Nanobody substitutions against the ribonuclease VapC

The target is the ribonuclease VapC from Acidimicrobiia, possibly a single domain of it.

Target sequence: MIVDASVGVEIVRKTPLGQRAIQLLDDDLHAPDIFLAEVFHVLKRMTVLKQITSRDAKISAALVGQMPLTFLTVSNYQSQLWDEATKVSSYDAHYVVLAKSLGQPIITLDEKLMRRKDLGVEFVVVR

Starting nanobody: QVQLAESGGGLVQAGGSLRLSCAASGRTSLSFLMGWFRQAPGKERDFVAGIFGDGSDTYYADSVKGRFTITRDNYKNTLYLQMDSLKPEDTAVYYCKGALLDLDSGRFKFVWGQGTLVTVSS

Predicted starting complex, target first:
Amino acid sequence: MIVDASVGVEIVRKTPLGQRAIQLLDDDLHAPDIFLAEVFHVLKRMTVLKQITSRDAKISAALVGQMPLTFLTVSNYQSQLWDEATKVSSYDAHYVVLAKSLGQPIITLDEKLMRRKDLGVEFVVVR
Amino acid sequence: QVQLAESGGGLVQAGGSLRLSCAASGRTSLSFLMGWFRQAPGKERDFVAGIFGDGSDTYYADSVKGRFTITRDNYKNTLYLQMDSLKPEDTAVYYCKGALLDLDSGRFKFVWGQGTLVTVSS
């Protein structure tokens, strides 16, 4: 299962969606190497918007770093990354390439991405 | 190989207490993310409580907050749920779920327990 950064944030922020996501997690959790950078970006933005304190963001970042994820580089897939980046954001392309490479679904909260039936990737719905 | 097993369920009067245990077995240790879920008759499985890291970070469903306490004992590889002020609505099969470090593979495995029945009577 490929774990999107949005799901990681919801889990460590202890939201109702995070609670539902934990129930759906299975063996062999993976993420692309950009996952932590995306999580840090989200947490930093939340502090700038004063939605959480810097202390809360530091705690959340530490918890994300402890998640049982196998991080995989997609550095050998540059052509495939570019092909997917013509269809989705460059960040989402990393998740799509990894999902195709492993033949595994993506768990995400991104409703736009979940509707993309043309990507040839399965999604786990969190509701 | 690696497994979780719940125990401590049973019949209890409303307002009473129970303590559930979830023991990990095999060549394993409890990891970062452990939790309790429950399934009432005819309903979907719902989140009850979660515990992160070494046990200092916990969170609860609103329906059990203030009544239930999740804890872990890393030496016994056991997760606990202390259930106080029980209500008939708490009647369900209780499941533990968590990430176990499989010491033979060095990989994490998410495992469900088989469940323990809690019945709260009026």
């Amino acid at each position: 299962m490929i774990v999107d950064a949005s799901v990681g944030v919801e889990i460590v922020r202890k939201t109702p969606l995070g609670q539902r996501a934990i129930q759906l997690l299975d063996d062999d959790l993976h993420a692309p190497d950009i996952f932590l950078a995306e999580v840090f970006h989200v947490l930093k933005r939340m502090t700038v918007l004063k939605q959480i304190t810097s202390r809360d963001a530091k705690i959340s970042a530490a918890l994300v770093g402890q998640m049982p994820l196998t991080f995989l580089t997609v550095s050998n897939y540059q052509s495939q990354l570019w092909d997917e980046a013509t269809k989705v954001s460059s960040y989402d392309a990393h998740y799509v390439v990894l999902a195709k490479s492993l033949g595994q679904p993506i768990i995400t909260l991104d409703e736009k991405l979940m509707r993309r039936k043309d990507l040839g990737v399965e999604f786990v719905v969190v509701r | 190989q690696v497994q979780l097993a719940e125990s401590g369920g049973g019949l209890v009067q409303a307002g009473g207490s129970l303590r559930l245990s979830c023991a990990a077995s095999g060549r394993t240790s409890l990891s970062f993310l452990m939790g309790w879920f429950r399934q009432a008759p005819g309903k979907e499985r719902d989140f009850v409580a979660g515990i992160f890291g070494d046990g200092s970070d916990t969170y609860y469903a609103d329906s059990v907050k203030g009544r239930f306490t999740i804890t872990r004992d890393n030496y016994k590889n056991t997760l606990y749920l202390q259930m106080d002020s029980l209500k008939p609505e708490d009647t369900a099969v209780y499941y533990c779920k968590g990430a176990l470090l499989d010491l033979d593979s060095g990989r994490f495995k998410f495992v469900w327990g088989q469940g323990t029945l809690v019945t709260v009577s009026s």

Residues are numbered sequentially along each chain, without an antibody numbering scheme. All structures and binding effects here are computed estimates that only experiments could confirm.

The starting design sits across several target helices and their adjoining loops. In CDR1, binder F32 lies on target L63, Q66 and M67, and L33 on target I22. In CDR2, F52 covers target I11, K14 and L63, D57 forms a salt bridge with K14, and Y59 rests on K14 and Q19. Framework residues F37, R45, F47 and W112 meet the target helix bearing Q19, I22 and Q23.

In CDR3, K97 hydrogen-bonds to the target backbone at I22, Q23 and L25, R107 pairs with target D28, and F108 touches target P68. Binder F110 lies against target L25, D26, L29 and P68, with a backbone hydrogen bond to D27. Each mutant is made from and compared with the template, the best design so far, beginning with this one.

1. L33E with R107G is predicted to impair binding severely. In the template, binder L33 rests on target I22 and R107 pairs with target D28. The mutant cannot be placed reliably, so its contacts are unknown. A carboxylate beside a hydrophobic side chain and the removal of a salt bridge are both plausible costs. The template stays.

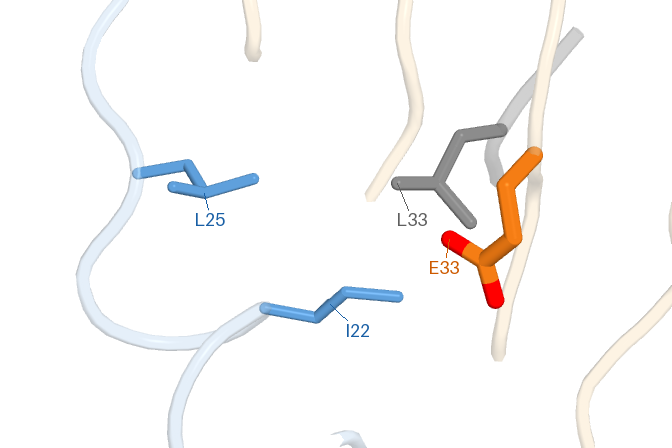
L33E near target I22 and L25, with the old side chain gray, the new one orange and target residues blue. The close-ups each come from a single predicted structure, whose polar contacts are dashed; the text follows the consensus of the predictions, so the two can differ.

2. D57G with K109R underperforms in silico and is dropped. Glycine gives up the salt bridge to target K14, while R109 forms one with target D27, which the lysine only grazed. Binder F37 also loses target I22, and W112 loses target Q23. The new ion pair apparently does not make up for these losses.

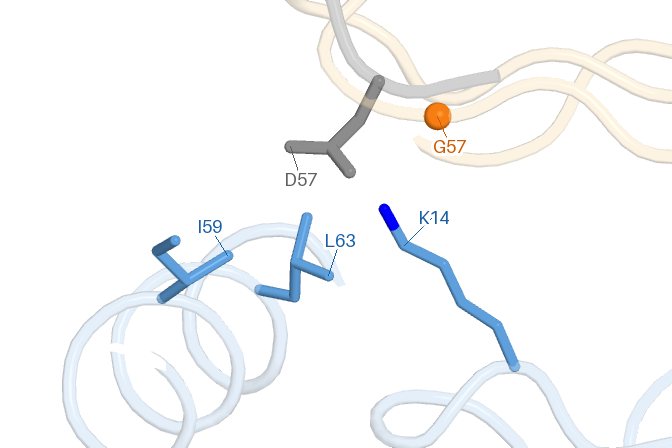
D57G with target K14, I59 and L63.

3. Y59N is expected to leave affinity about the same. Asparagine keeps the tyrosine's contacts with target K14 and Q19 and adds a hydrogen bond to Q19. Binder Y60 gains a backbone hydrogen bond to Q19 as well, and F52 reaches target I22. The aromatic ring seems dispensable, but the extra contacts bring no net gain, and Y59 is retained.

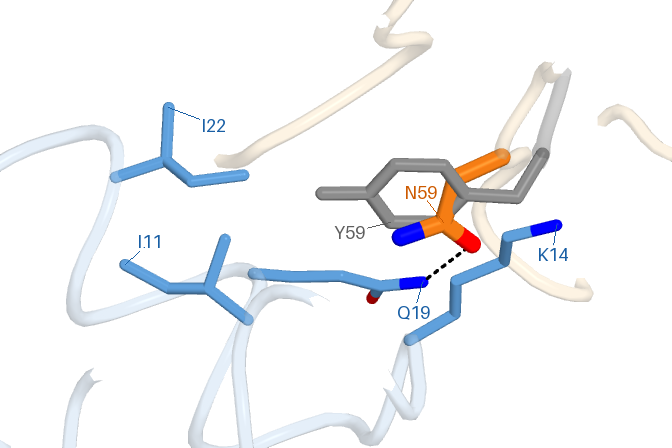
Y59N with target I11, K14, Q19 and I22.

4. G53K with A99F is expected to hurt badly. Both original residues are small and only brush the target, G53 at Q66 and A99 at P68. No dependable pose emerges for the mutant. Either larger side chain might crowd the interface, and neither is kept.

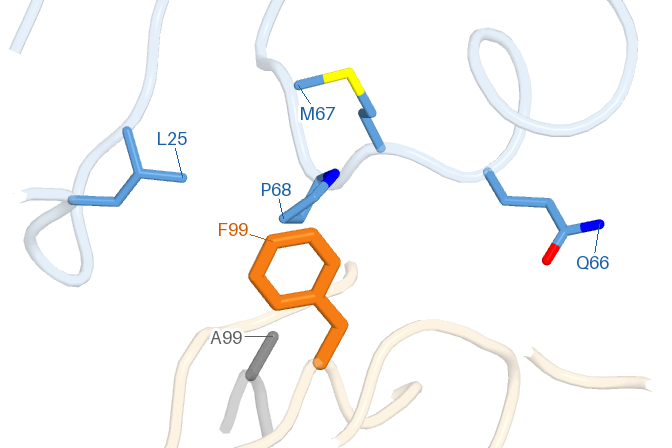
A99F with target L25, Q66, M67 and P68.

5. K97I is predicted to impair binding. The lysine's ammonium group can donate hydrogen bonds to the target backbone at I22, Q23 and L25, where a helix ends and leaves carbonyls available. Isoleucine cannot, and the mutant's placement is uncertain. This single substitution suggests that the lysine is an anchor, and K97 stays.

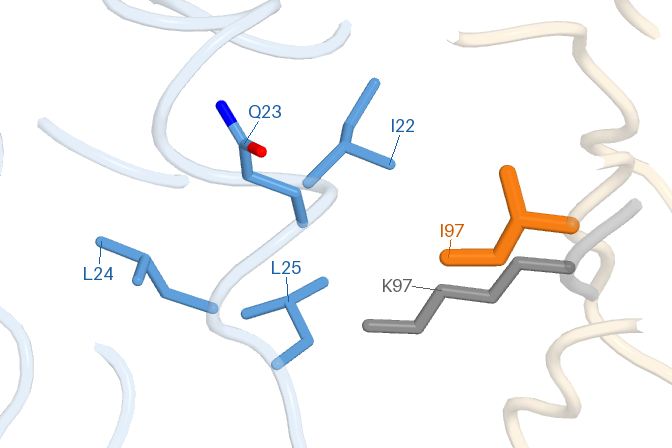
K97I with target I22, Q23, L24 and L25.

6. G53Q with F110H underperforms by a wide margin in silico. Glutamine adds bulk near target Q66, and histidine puts a more polar ring where phenylalanine lay against target L25, D26, L29 and P68. Without a trustworthy pose, the two effects cannot be separated. The template is unchanged.

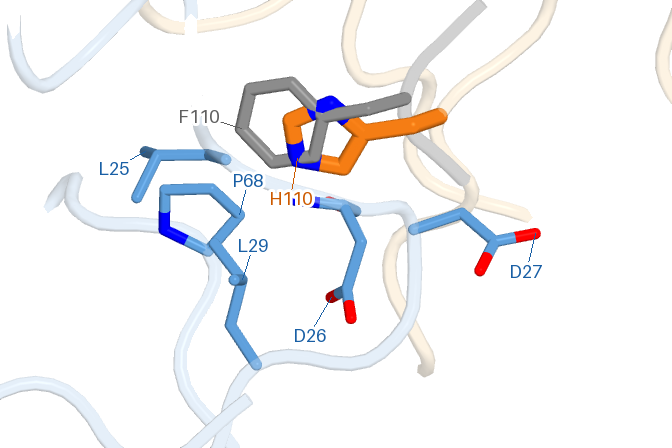
F110H with target L25, D26, D27, L29 and P68.

7. F52L with F108Y is expected to enhance affinity. Leucine keeps target K14 and L63, though it loses I11 in this model, and tyrosine rests on target P68 as phenylalanine did. Binder F32 now also reaches P68. These modest shifts do not clearly explain the gain or show which substitution supplies it. Both enter the template.

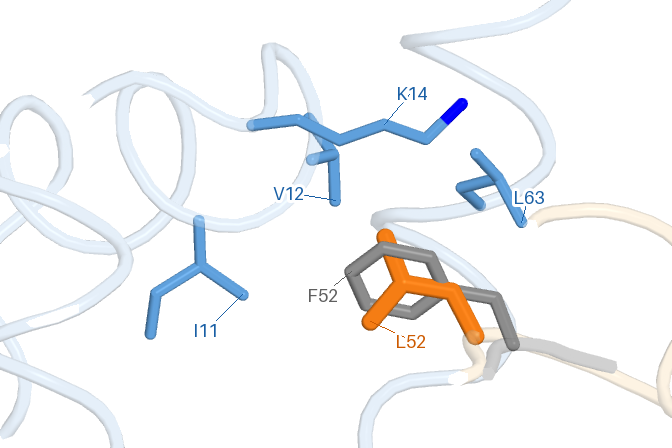
F52L with target I11, V12, K14 and L63.

8. L52F with F110H is expected to reduce affinity sharply and is discarded. The template has L52 on target K14 and L63 and F110 on the patch around target L25 and L29, whereas the mutant has no well-defined pose. Since the starting design accommodates F52, histidine on the leucine patch is the likelier cause, although it is not tested alone.

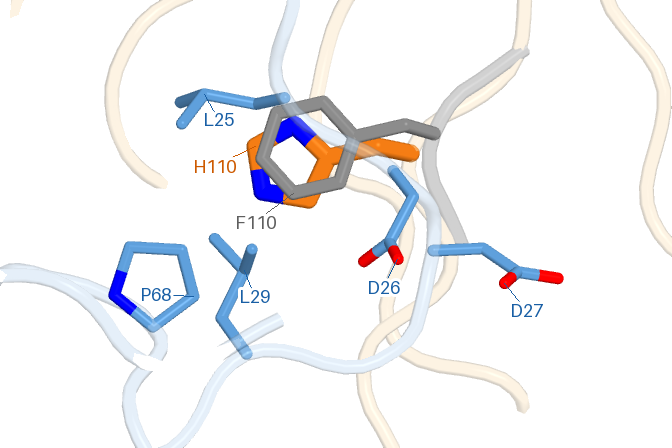
F110H with target L25, D26, D27, L29 and P68.

9. F32T with D54T outperforms the template in silico. F32 spread over target L63, Q66, M67 and P68, while T32 touches only Q66 and hydrogen-bonds to its backbone. T54 grazes Q66, where aspartate had no lasting contact. Binder D57 gains target L63, and F110 loses its backbone hydrogen bond to target D27. A small polar residue may suit the Q66 edge, but removing the aspartate's charge could also contribute. Both threonines are carried forward.

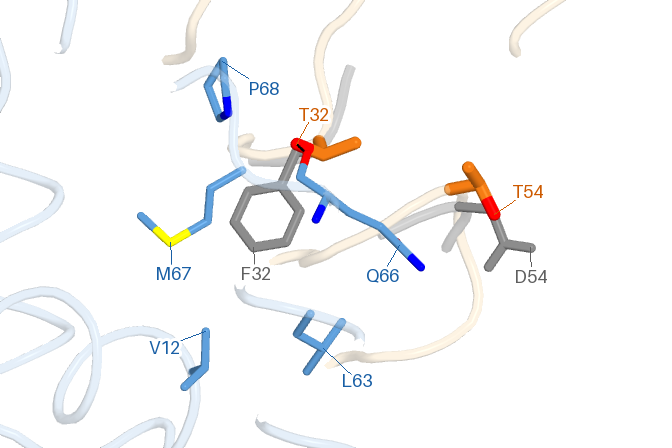
F32T and D54T with target L63, Q66, M67 and P68.

10. T58L with F110Y is predicted to impair binding greatly. Binder position 58 still only skims target K14, and Y110 keeps the contacts with target L25, D26 and L29. Binder T54 gains a backbone hydrogen bond to target Q66, while L52 loses K14. The contacts do not account for so large a drop, though a hydroxyl beside the target leucines may be costly. The template stays.

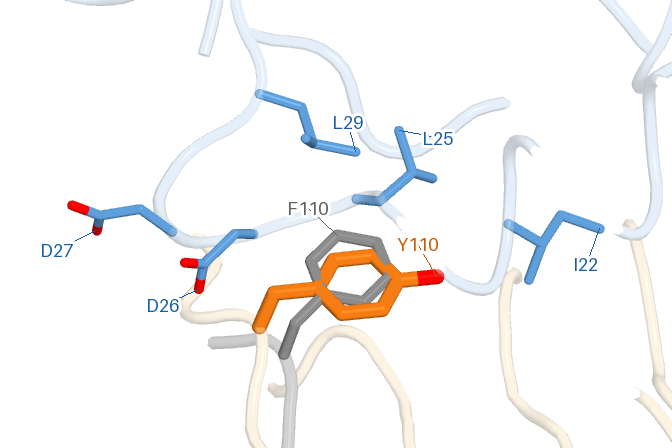
F110Y with target L25, D26, D27 and L29.

11. Y59R with A99F is expected to hurt substantially, and neither is adopted. In this template Y59 lies on target K14, Q19 and I22, and A99 on target P68. The mutant has no reliable placement. Arginine could be repelled by K14, and phenylalanine may be too large beside P68, which would also fit mutant 4.

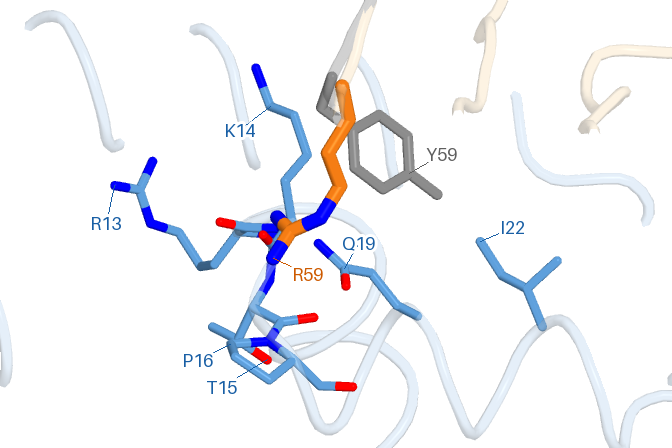
Y59R laid onto the earlier design's pose, with target R13, K14, Q19 and I22.

12. For L52Q with Y59R, a steep fall in affinity is predicted. L52 contacts target I11, K14 and L63 in the current template, whereas glutamine keeps only I11 and hydrogen-bonds to its backbone. R59 retains target K14 and Q19 but loses I22, as does binder F37. Reduced hydrophobic packing and a positive charge beside K14 may both contribute. The pair is dropped.

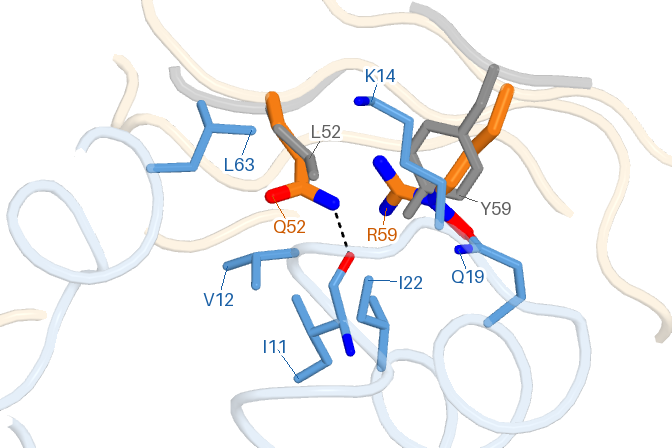
L52Q and Y59R with target I11, K14, Q19, I22 and L63.

13. Y59L performs about as well as the template in silico. Leucine keeps target K14 but gives up Q19 and I22, while binder Y60 gains a backbone hydrogen bond to Q19. Together with Y59N, this suggests that the position accepts quite different neutral side chains. Y59 remains.

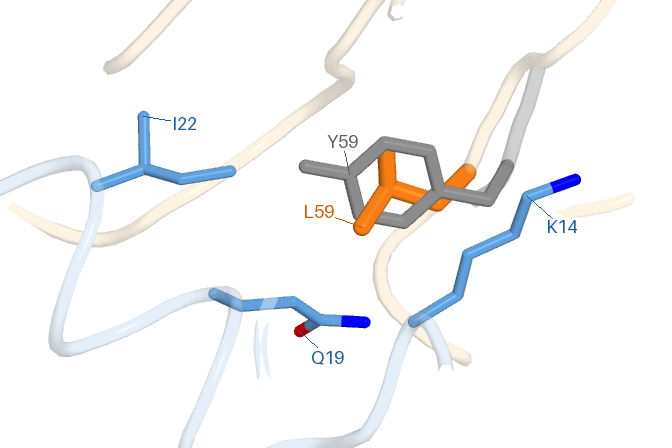
Y59L with target K14, Q19 and I22.

14. F110M is predicted to improve binding. Methionine preserves the packing on target L25, D26 and L29 and forms a backbone-to-backbone hydrogen bond with target D27. Binder S31 also gains target P68. A flexible, nonpolar side chain may fit the leucines while letting the backbones approach more closely. M110 joins the template.

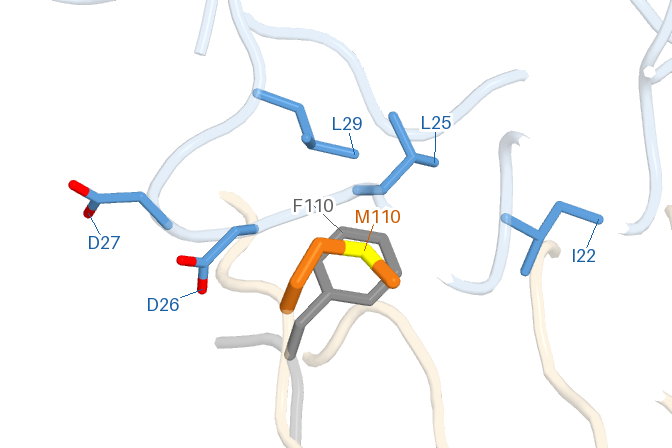
F110M with target L25, D26, D27 and L29.

15. L33Y with G53I is expected to reduce affinity. Tyrosine adds target I11 and M67 to the leucine's contacts with I22 and P68. Isoleucine lies against target K14, I22 and L63, where glycine only brushed L63 and Q66. Binder F47, L52 and D57 also gain contacts, but F37 loses target I22 and Q23, and R45 loses its backbone hydrogen bond to Q23. The added bulk may lever that part of the framework away. Neither substitution is kept.

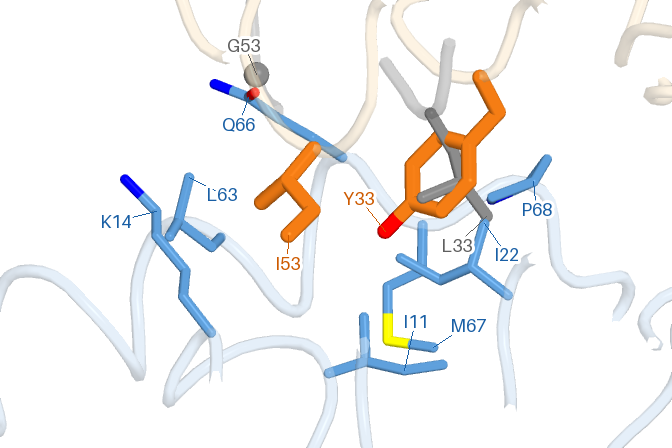
L33Y and G53I with target I11, K14, I22, L63, M67 and P68.

The best design overall is mutant 14, carrying F32T, F52L, D54T, F108Y and F110M. It far outperforms the starting design in silico, and its interface is modelled with confidence.

Final nanobody: QVQLAESGGGLVQAGGSLRLSCAASGRTSLSTLMGWFRQAPGKERDFVAGILGTGSDTYYADSVKGRFTITRDNYKNTLYLQMDSLKPEDTAVYYCKGALLDLDSGRYKMVWGQGTLVTVSS

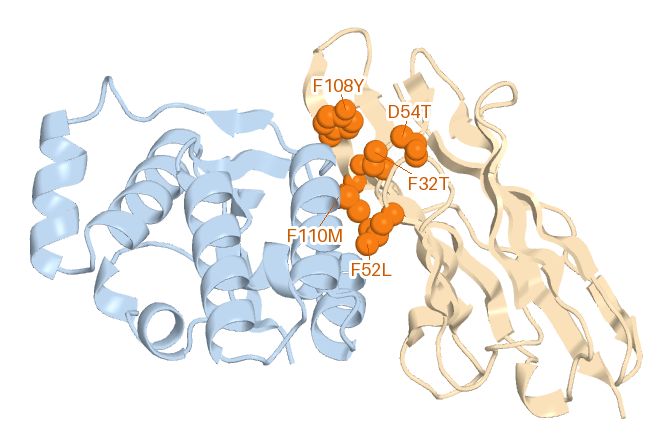
The final complex, with the target pale blue, the binder pale orange and side chains that differ from the start as orange spheres.

Against this target, the predictions favor lysine at binder position 97 for the backbone of target I22, Q23 and L25, and flexible, nonpolar methionine at 110 for target L25 and L29. These have support from single substitutions. Paired substitutions favor leucine at 52 on target I11, K14 and L63, threonines at 32 and 54 beside target Q66, and tyrosine at 108 on target P68.

The favored design also keeps L33 on target I22, the salt bridges from D57 to target K14 and from R107 to target D28, and the framework contacts along target Q19 to Q23. Position 59 tolerates tyrosine, asparagine or leucine.

The predictions argue against a nonpolar replacement for K97. More tentatively, since these appear only in pairs, they disfavor enlarging G53 or A99, glutamate or tyrosine at 33, glutamine at 52, arginine at 59, and histidine or tyrosine at 110. Extra contacts alone are not expected to help, particularly when they come at the expense of the framework's hold on target I22 and Q23.